Interviewer: A tryptophan on one helix stands out in this site, on a nucleotidyltransferase from Euryarchaeota. The binder is a nanobody, numbered sequentially along its chain rather than by an antibody scheme.

The target sequence: MDKVTRERIVSELHLLEEKAKLLGAEPLRAYLIGGGNLALRGLKSATKDIDIVVLGREQFTLLQSLLETPVPRLPIYRRVYRSQWEYDLGMTARYEHPVEKFSLDVFVERILNKLYLSEGMVARAEVPGEFSSHELFEIYLVSKEDIFLFKTITSIERVRDVEDLVMLVEAGLDFEIIIQELKNQLSMDNSLRILIPGILDRIDVLMEQIGTVKGLVHFKEYLEEANESL

The starting nanobody: QVQLQESGGGLVQAGGSLRLSCAGSGRMFLIDFMAWFRQAPGKEREFVSSINSFSGDTVYRDSVKGRFTIARDNAANAVYLQMNSLKPEDTAVYYCAALSLIIDYEYWGQGTQVTVSS

Predicted complex (target, then binder):
Amino acid sequence: MDKVTRERIVSELHLLEEKAKLLGAEPLRAYLIGGGNLALRGLKSATKDIDIVVLGREQFTLLQSLLETPVPRLPIYRRVYRSQWEYDLGMTARYEHPVEKFSLDVFVERILNKLYLSEGMVARAEVPGEFSSHELFEIYLVSKEDIFLFKTITSIERVRDVEDLVMLVEAGLDFEIIIQELKNQLSMDNSLRILIPGILDRIDVLMEQIGTVKGLVHFKEYLEEANESL
Amino acid sequence: QVQLQESGGGLVQAGGSLRLSCAGSGRMFLIDFMAWFRQAPGKEREFVSSINSFSGDTVYRDSVKGRFTIARDNAANAVYLQMNSLKPEDTAVYYCAALSLIIDYEYWGQGTQVTVSS
Repeated sequence: MDKVTRERIVSELHLLEEKAKLLGAEPLRAYLIGGGNLALRGLKSATKDIDIVVLGREQFTLLQSLLETPVPRLPIYRRVYRSQWEYDLGMTARYEHPVEKFSLDVFVERILNKLYLSEGMVARAEVPGEFSSHELFEIYLVSKEDIFLFKTITSIERVRDVEDLVMLVEAGLDFEIIIQELKNQLSMDNSLRILIPGILDRIDVLMEQIGTVKGLVHFKEYLEEANESL
Repeated sequence: QVQLQESGGGLVQAGGSLRLSCAGSGRMFLIDFMAWFRQAPGKEREFVSSINSFSGDTVYRDSVKGRFTIARDNAANAVYLQMNSLKPEDTAVYYCAALSLIIDYEYWGQGTQVTVSS
């Protein structure tokens, strides 16, 4: 199974900045989530894909142009469709590297049709040191708290994501931020409440593995309260 | 696991109406989109309409816009396709489909026949 190391992620994102400069591209902001985010934080050694969120269709169009436009000796990514749904609905964008065996998964505003990349998430996102010189292809890491919240949802079906939850708790989290962001997300789309029972189950599994953590108990109490209003 | 069961197909005259239903069961909270696809004899399956299970946003194939309406009943875990002003070219087997992005999986019903006579 092909995976992308931290060093490969760094080098590929630098090549996209170089490509943006050669093209005279307009600045765009790429918000990294998923395993690529964790790899750049040093919490994972490798990941299968680089997951990117952009804010709005204009930013998506800029990213698409950056990835697809030919420039000599720089990568030309190709958009691929894995199913009829992706083709017909245009819901997500997957780009394959022309030589390496990895992909860029691109989301516009909403991650896996669940959480939005909210104003709060944007404000908490930080530029990693390796990318502080980027002027046109700006790289932001979504915060550990926001990744944790998202991973509580994906872990409902992705068993290995529980391991990511453990790593995030051990790295230190502000659970007040997590609670406030979940409140914000539910106010943006109340239908997300249907996920709360699954999230509660994952929090219980997490507590079984790492013991009772004050912040996790606090978060669980909020989830139980929110679940009762169904 | 998600299971989908279509119903409501049949024979109808051109200009008529028909309402298809799709009952979902199992782990429906995983489903991000519900959709209708159709396949006429000798042709490839084609998208008809979809609804986002969370936002409620809908998408329609151009040829059915204004004639077909997709709706979801969250309490019943059901999706409906109201088909008005039917034309002979709408004749096809109609499939209910569901997509989960988290597990990257498509669920399909067995289909229901819609026949529009001139």

How do they meet?

Designer: Every complex here is modeled, and every binding outcome is a prediction drawn from those models, not a measurement. That tryptophan, target Trp85, sits among binder Phe33, Ala35, Phe37, Ala97, Leu99 and Glu106. Binder Asp32 and Asn52 hydrogen-bond to target Asn113, while CDR1 and CDR3 both reach target Glu157.

Interviewer: What happens with L30F+D32E, in CDR1?

Designer: Predicted affinity decreases sharply. Binder Leu30 originally rests against target Glu157, while Asp32 bonds to target Asn113 and forms a salt bridge with Lys114. The candidate has no reliable modeled placement, so its contacts are unknown. Glutamate keeps the charge but may be too long for that network, although the larger phenylalanine could equally be responsible.

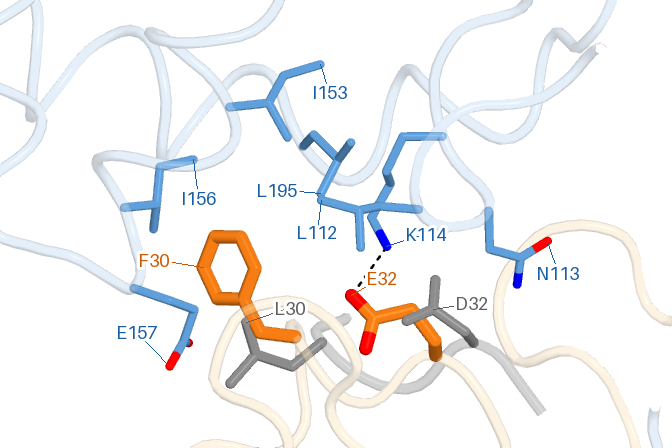
L30F+D32E, with old side chains gray, new ones orange, and target residues including Asn113, Lys114 and Glu157 blue. The close-ups each come from a single predicted structure, whose polar contacts are dashed; the text goes by what most predictions agree on, which may be fewer bonds.

Interviewer: And D104Y, in CDR3?

Designer: It is expected to enhance affinity, and becomes the incumbent, the design that further changes build on. Binder Asp104 pairs with target Arg82 but lies near the similarly negative Glu86. Tyrosine lies against both and hydrogen-bonds to Glu86. Relieving repulsion and adding ring contact plausibly outweigh the lost salt bridge.

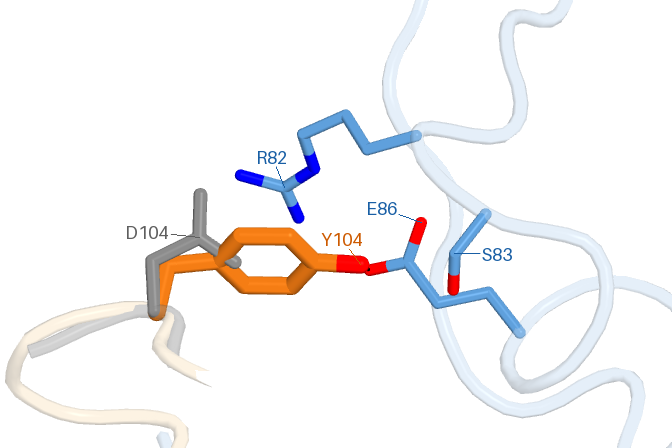
D104Y beside target Arg82, Ser83 and Glu86.

Interviewer: What about Y104D+Y105K?

Designer: This candidate underperforms the incumbent in silico. Aspartate regains the salt bridge to target Arg82 but gives up tyrosine's packing and its bond to Glu86. Binder position 105 makes no lasting target contact with either side chain, so the reversal at 104 is the likelier cause.

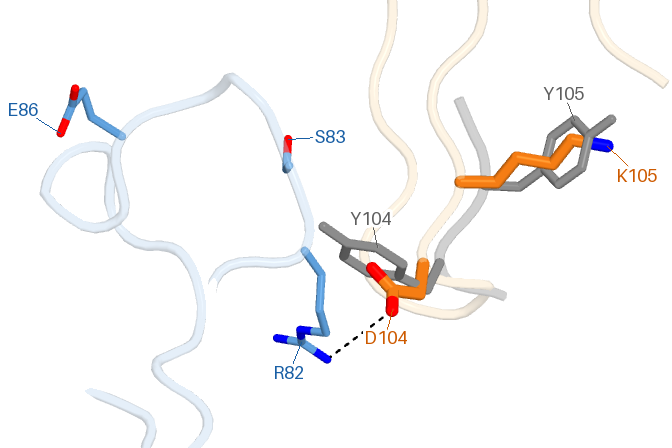
Y104D+Y105K with target Arg82, Ser83 and Glu86.

Interviewer: How does N52L+S55N fare, in CDR2?

Designer: It is predicted to impair binding severely, and yields no trustworthy pose. In the incumbent, Asn52 hydrogen-bonds to target Asn113, while Ser55 only grazes target Arg110. Leucine's side chain cannot make that bond, which may explain the loss, though the two changes are not separated.

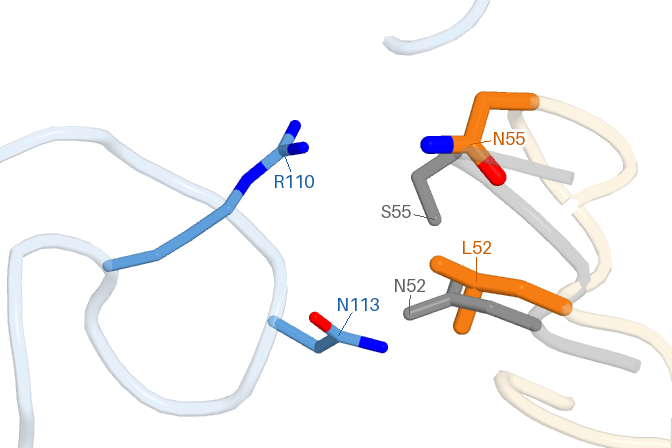
N52L+S55N near target Arg110 and Asn113.

Interviewer: And S100D+Y105K, in CDR3?

Designer: Predicted affinity increases, and both changes join Tyr104 in the incumbent. The local contacts don't explain why. Neither original residue holds the target steadily, nor does Lys105, and Asp100 approaches the like-charged target Glu157.

Elsewhere, binder Phe54 gains a backbone hydrogen bond to target Ser191 and contact with Leu195, and binder Ile102 meets target Thr154. Meanwhile the binder loses Arg27's salt bridge to Glu157, Phe29's contact with Ile156 and Tyr104's bond to Glu86. The loops may settle differently, but neither change can take the credit alone.

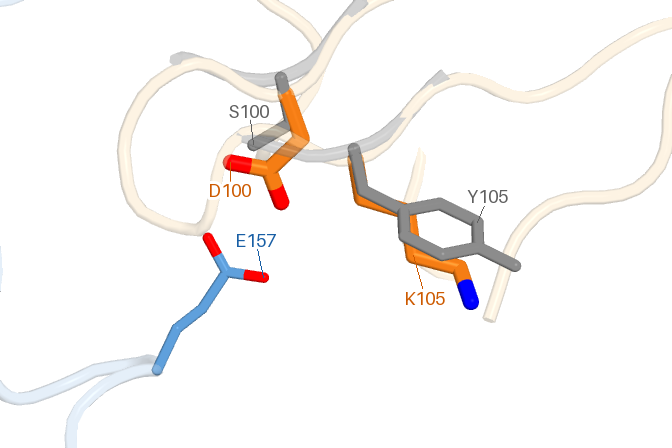
S100D+Y105K with target Glu157.

Interviewer: What does S50I+Y104W do?

Designer: Predicted affinity is about level, so the incumbent stays. In CDR2, isoleucine leans on target Leu89, which serine hardly reaches. Tryptophan retains contact with target Arg82 and Glu86, but loses the packing and hydrogen bond that Tyr104 now makes with target Ser83. The effects may cancel, or both may be small.

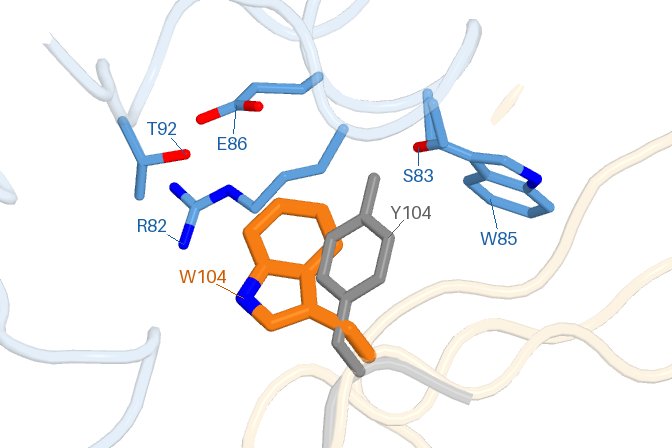
Y104W among target Arg82, Ser83, Trp85 and Glu86.

Interviewer: And S55R, in CDR2?

Designer: It ties in silico and is not kept. Binder Ser55 skims target Arg110 and Asp189. Arginine lies against Arg110 and hydrogen-bonds to target Tyr116, but bringing positive charges together may offset those gains.

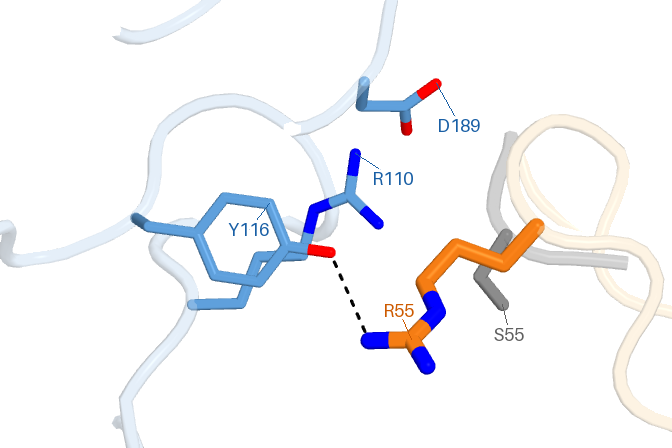
S55R with target Arg110, Tyr116 and Asp189.

Interviewer: What about L30H, in CDR1?

Designer: It is expected to reduce affinity greatly. Histidine keeps leucine's contact with target Glu157, hydrogen-bonds to it, touches Ile156 and adds a backbone bond to Lys114. Binder Arg27 even recovers its salt bridge. These contacts don't account for the result. Partly burying a polar ring may cost more than the new bonds repay.

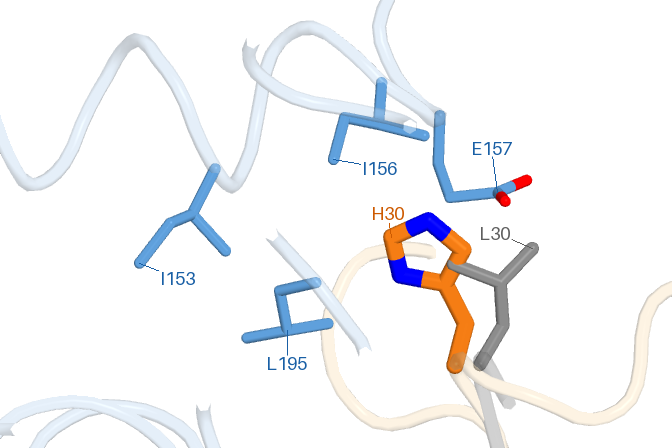
L30H beside target Ile153, Ile156, Glu157 and Leu195.

Interviewer: How about A98M, in CDR3?

Designer: Predicted binding is essentially unchanged, and alanine stays. Both side chains only brush target Trp85, so methionine's extra length apparently finds nothing useful to grip.

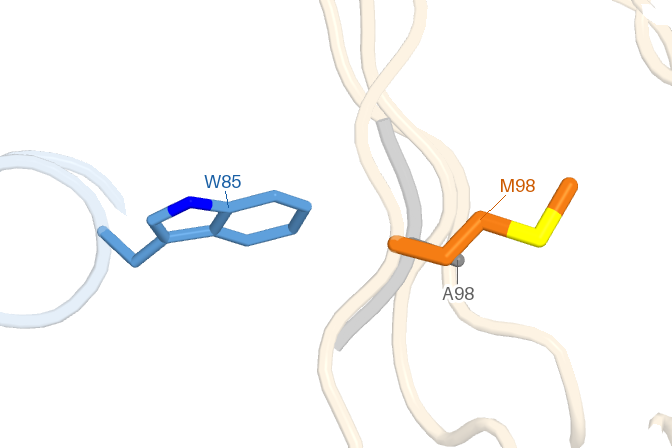
A98M near target Trp85.

Interviewer: And I103V, in the same loop?

Designer: This candidate matches the incumbent in silico without replacing it. Valine is a carbon smaller but still rests on target Glu157. Binder Ile102 also reaches Glu157, and Val59 meets target Leu89, without evident benefit. The extra carbon seems dispensable.

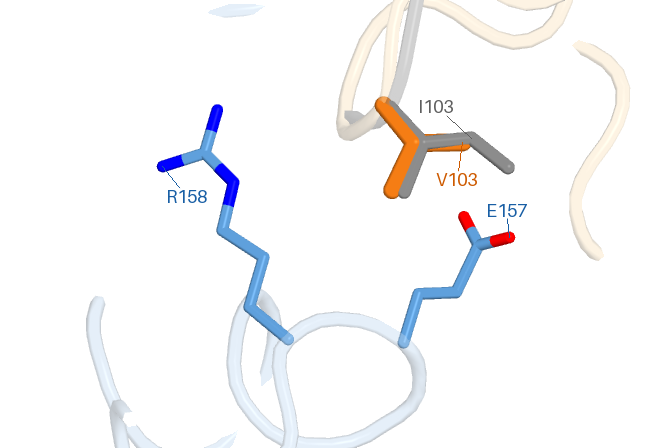
I103V beside target Glu157 and Arg158.

Interviewer: What comes of L101W+I102H, also in CDR3?

Designer: Predicted affinity decreases steeply. Binder Leu101 nestles against target Met91 and Leu112, and tryptophan extends to Thr92 and Asn113 too. His102 keeps isoleucine's contact with target Thr154 and backbone bond to Arg158, but trades packing against Arg158 for Leu112. Binder Phe54 also loses its bond to target Ser191 and contact with Leu195. The larger rings may shift the whole interface, though either could dominate.

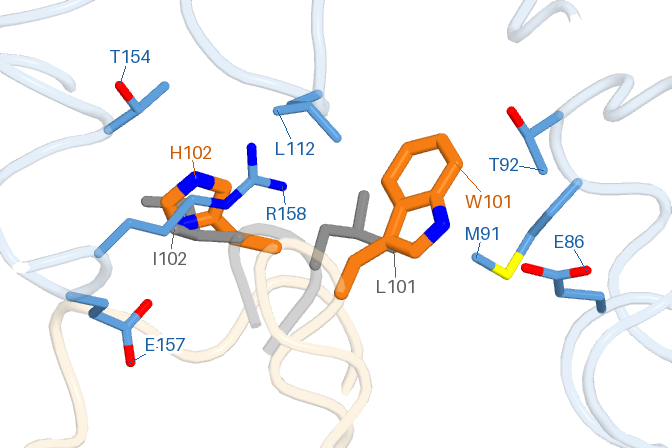
L101W+I102H with target Met91, Leu112, Thr154 and Arg158.

Interviewer: And A35S+N52R, spanning CDR1 and CDR2?

Designer: It underperforms by a wide margin in silico. Serine still touches target Trp85, and arginine still hydrogen-bonds to target Asn113. However, serine brings a hydroxyl into largely nonpolar surroundings, and arginine puts positive charge near target Arg110. Either could be costly even with the contacts preserved.

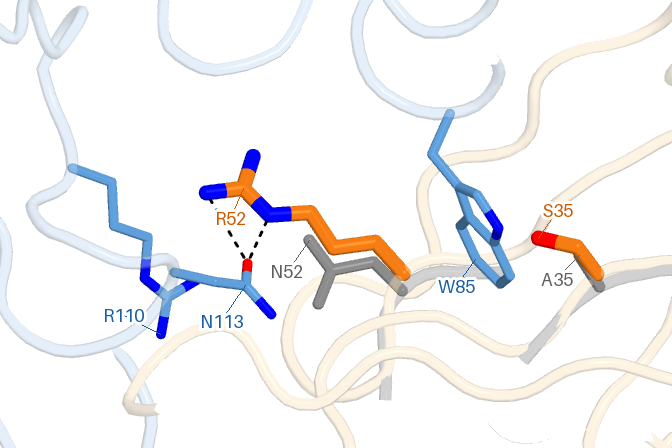
A35S+N52R with target Trp85, Arg110 and Asn113.

Interviewer: How does L99Y+E106F fare, in CDR3?

Designer: The pair is predicted to impair binding heavily. Both positions stay against target Trp85, and tyrosine adds contact with Met91 and a bond to Glu86. Phenylalanine touches target Ser83 but cannot replace glutamate's hydrogen bond to it. Binder Tyr104 also leaves Ser83, and Phe54 leaves target Ile194. Crowding around Trp85 and the lost bonds are both plausible causes.

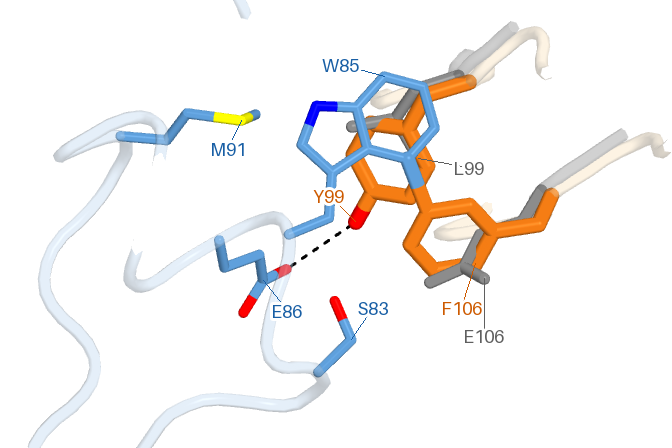
L99Y+E106F around target Ser83, Trp85, Glu86 and Met91.

Interviewer: What about F54R, in CDR2?

Designer: Expected affinity holds roughly steady, and phenylalanine is retained. Binder Phe54 covers target Lys114, Ser191, Leu192, Ile194 and Leu195. Arginine instead lies along target Asn113 and the like-charged Lys114, bonding to Asn113's backbone. Binder Phe29 picks up Leu195, which may help compensate for the abandoned hydrophobic patch.

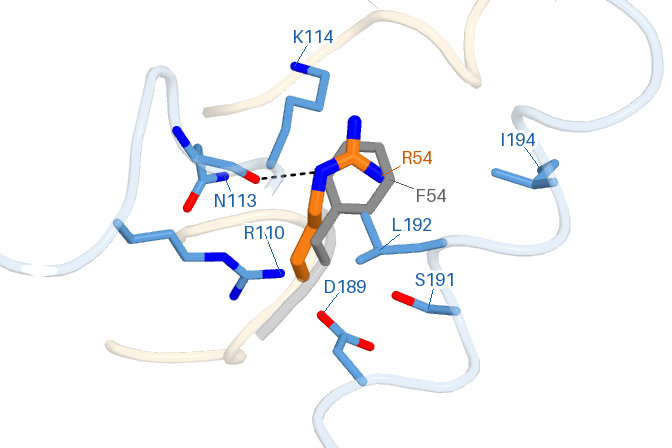
F54R with target Asn113, Lys114, Ser191, Leu192 and Ile194.

Interviewer: And F54W+Y104D?

Designer: That is expected to reduce affinity. Tryptophan covers phenylalanine's patch and adds target Asn113, but lacks the backbone bond to Ser191. Binder Asp104 again exchanges ring contacts for a salt bridge with target Arg82 and an unfavorable neighbor in Glu86. The earlier comparison at 104 points toward aspartate, without clearing tryptophan.

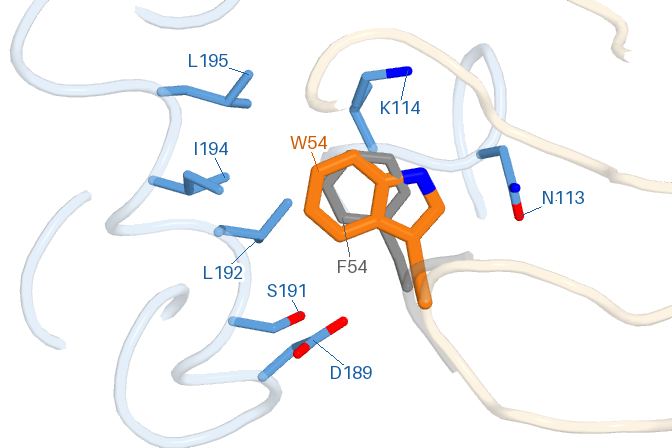
F54W among target Asn113, Lys114, Ser191, Ile194 and Leu195.

Interviewer: Which design comes out best overall?

Designer: The one carrying S100D+D104Y+Y105K, which far outperforms the start in silico and has a confidently modeled interface.

Its sequence: QVQLQESGGGLVQAGGSLRLSCAGSGRMFLIDFMAWFRQAPGKEREFVSSINSFSGDTVYRDSVKGRFTIARDNAANAVYLQMNSLKPEDTAVYYCAALDLIIYKEYWGQGTQVTVSS

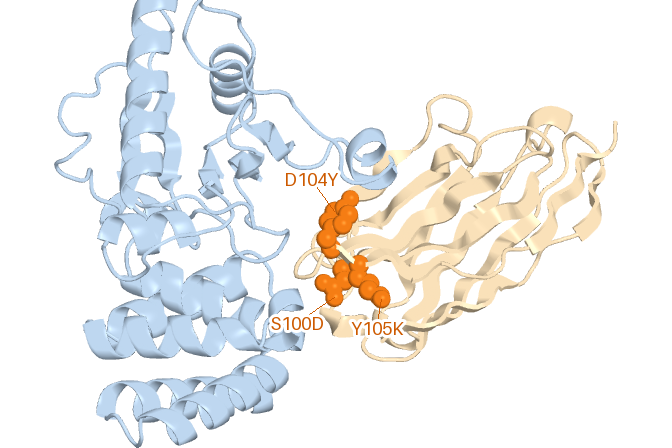
The final complex, with the target pale blue, the binder pale orange and the S100D+D104Y+Y105K side chains as orange spheres.

Interviewer: So what does this target want from a binder?

Designer: The predictions favor a mostly nonpolar cradle for target Trp85, built from binder Phe33, Ala35, Phe37, Ala97 and Leu99, with Glu106 bonding to target Ser83. They favor short polar residues, binder Asp32 and Asn52, at the target's Asn113 loop, and aliphatic side chains at binder positions 30 and 101 to 103. Much of that rests on paired changes or unchanged contacts, so individual requirements are uncertain.

The clearest predicted gain is tyrosine over aspartate at binder 104, where an uncharged ring can face both target Arg82 and Glu86. Binder Asp100 and Lys105 are favored together, while positions 54, 55, 98 and 103 each tolerate a substitution. The predictions argue against histidine at 30, pairs of larger rings at 99 and 106 or 101 and 102, and combinations that replace Asp32 or Asn52. Extra contacts alone are a poor guide to predicted affinity here.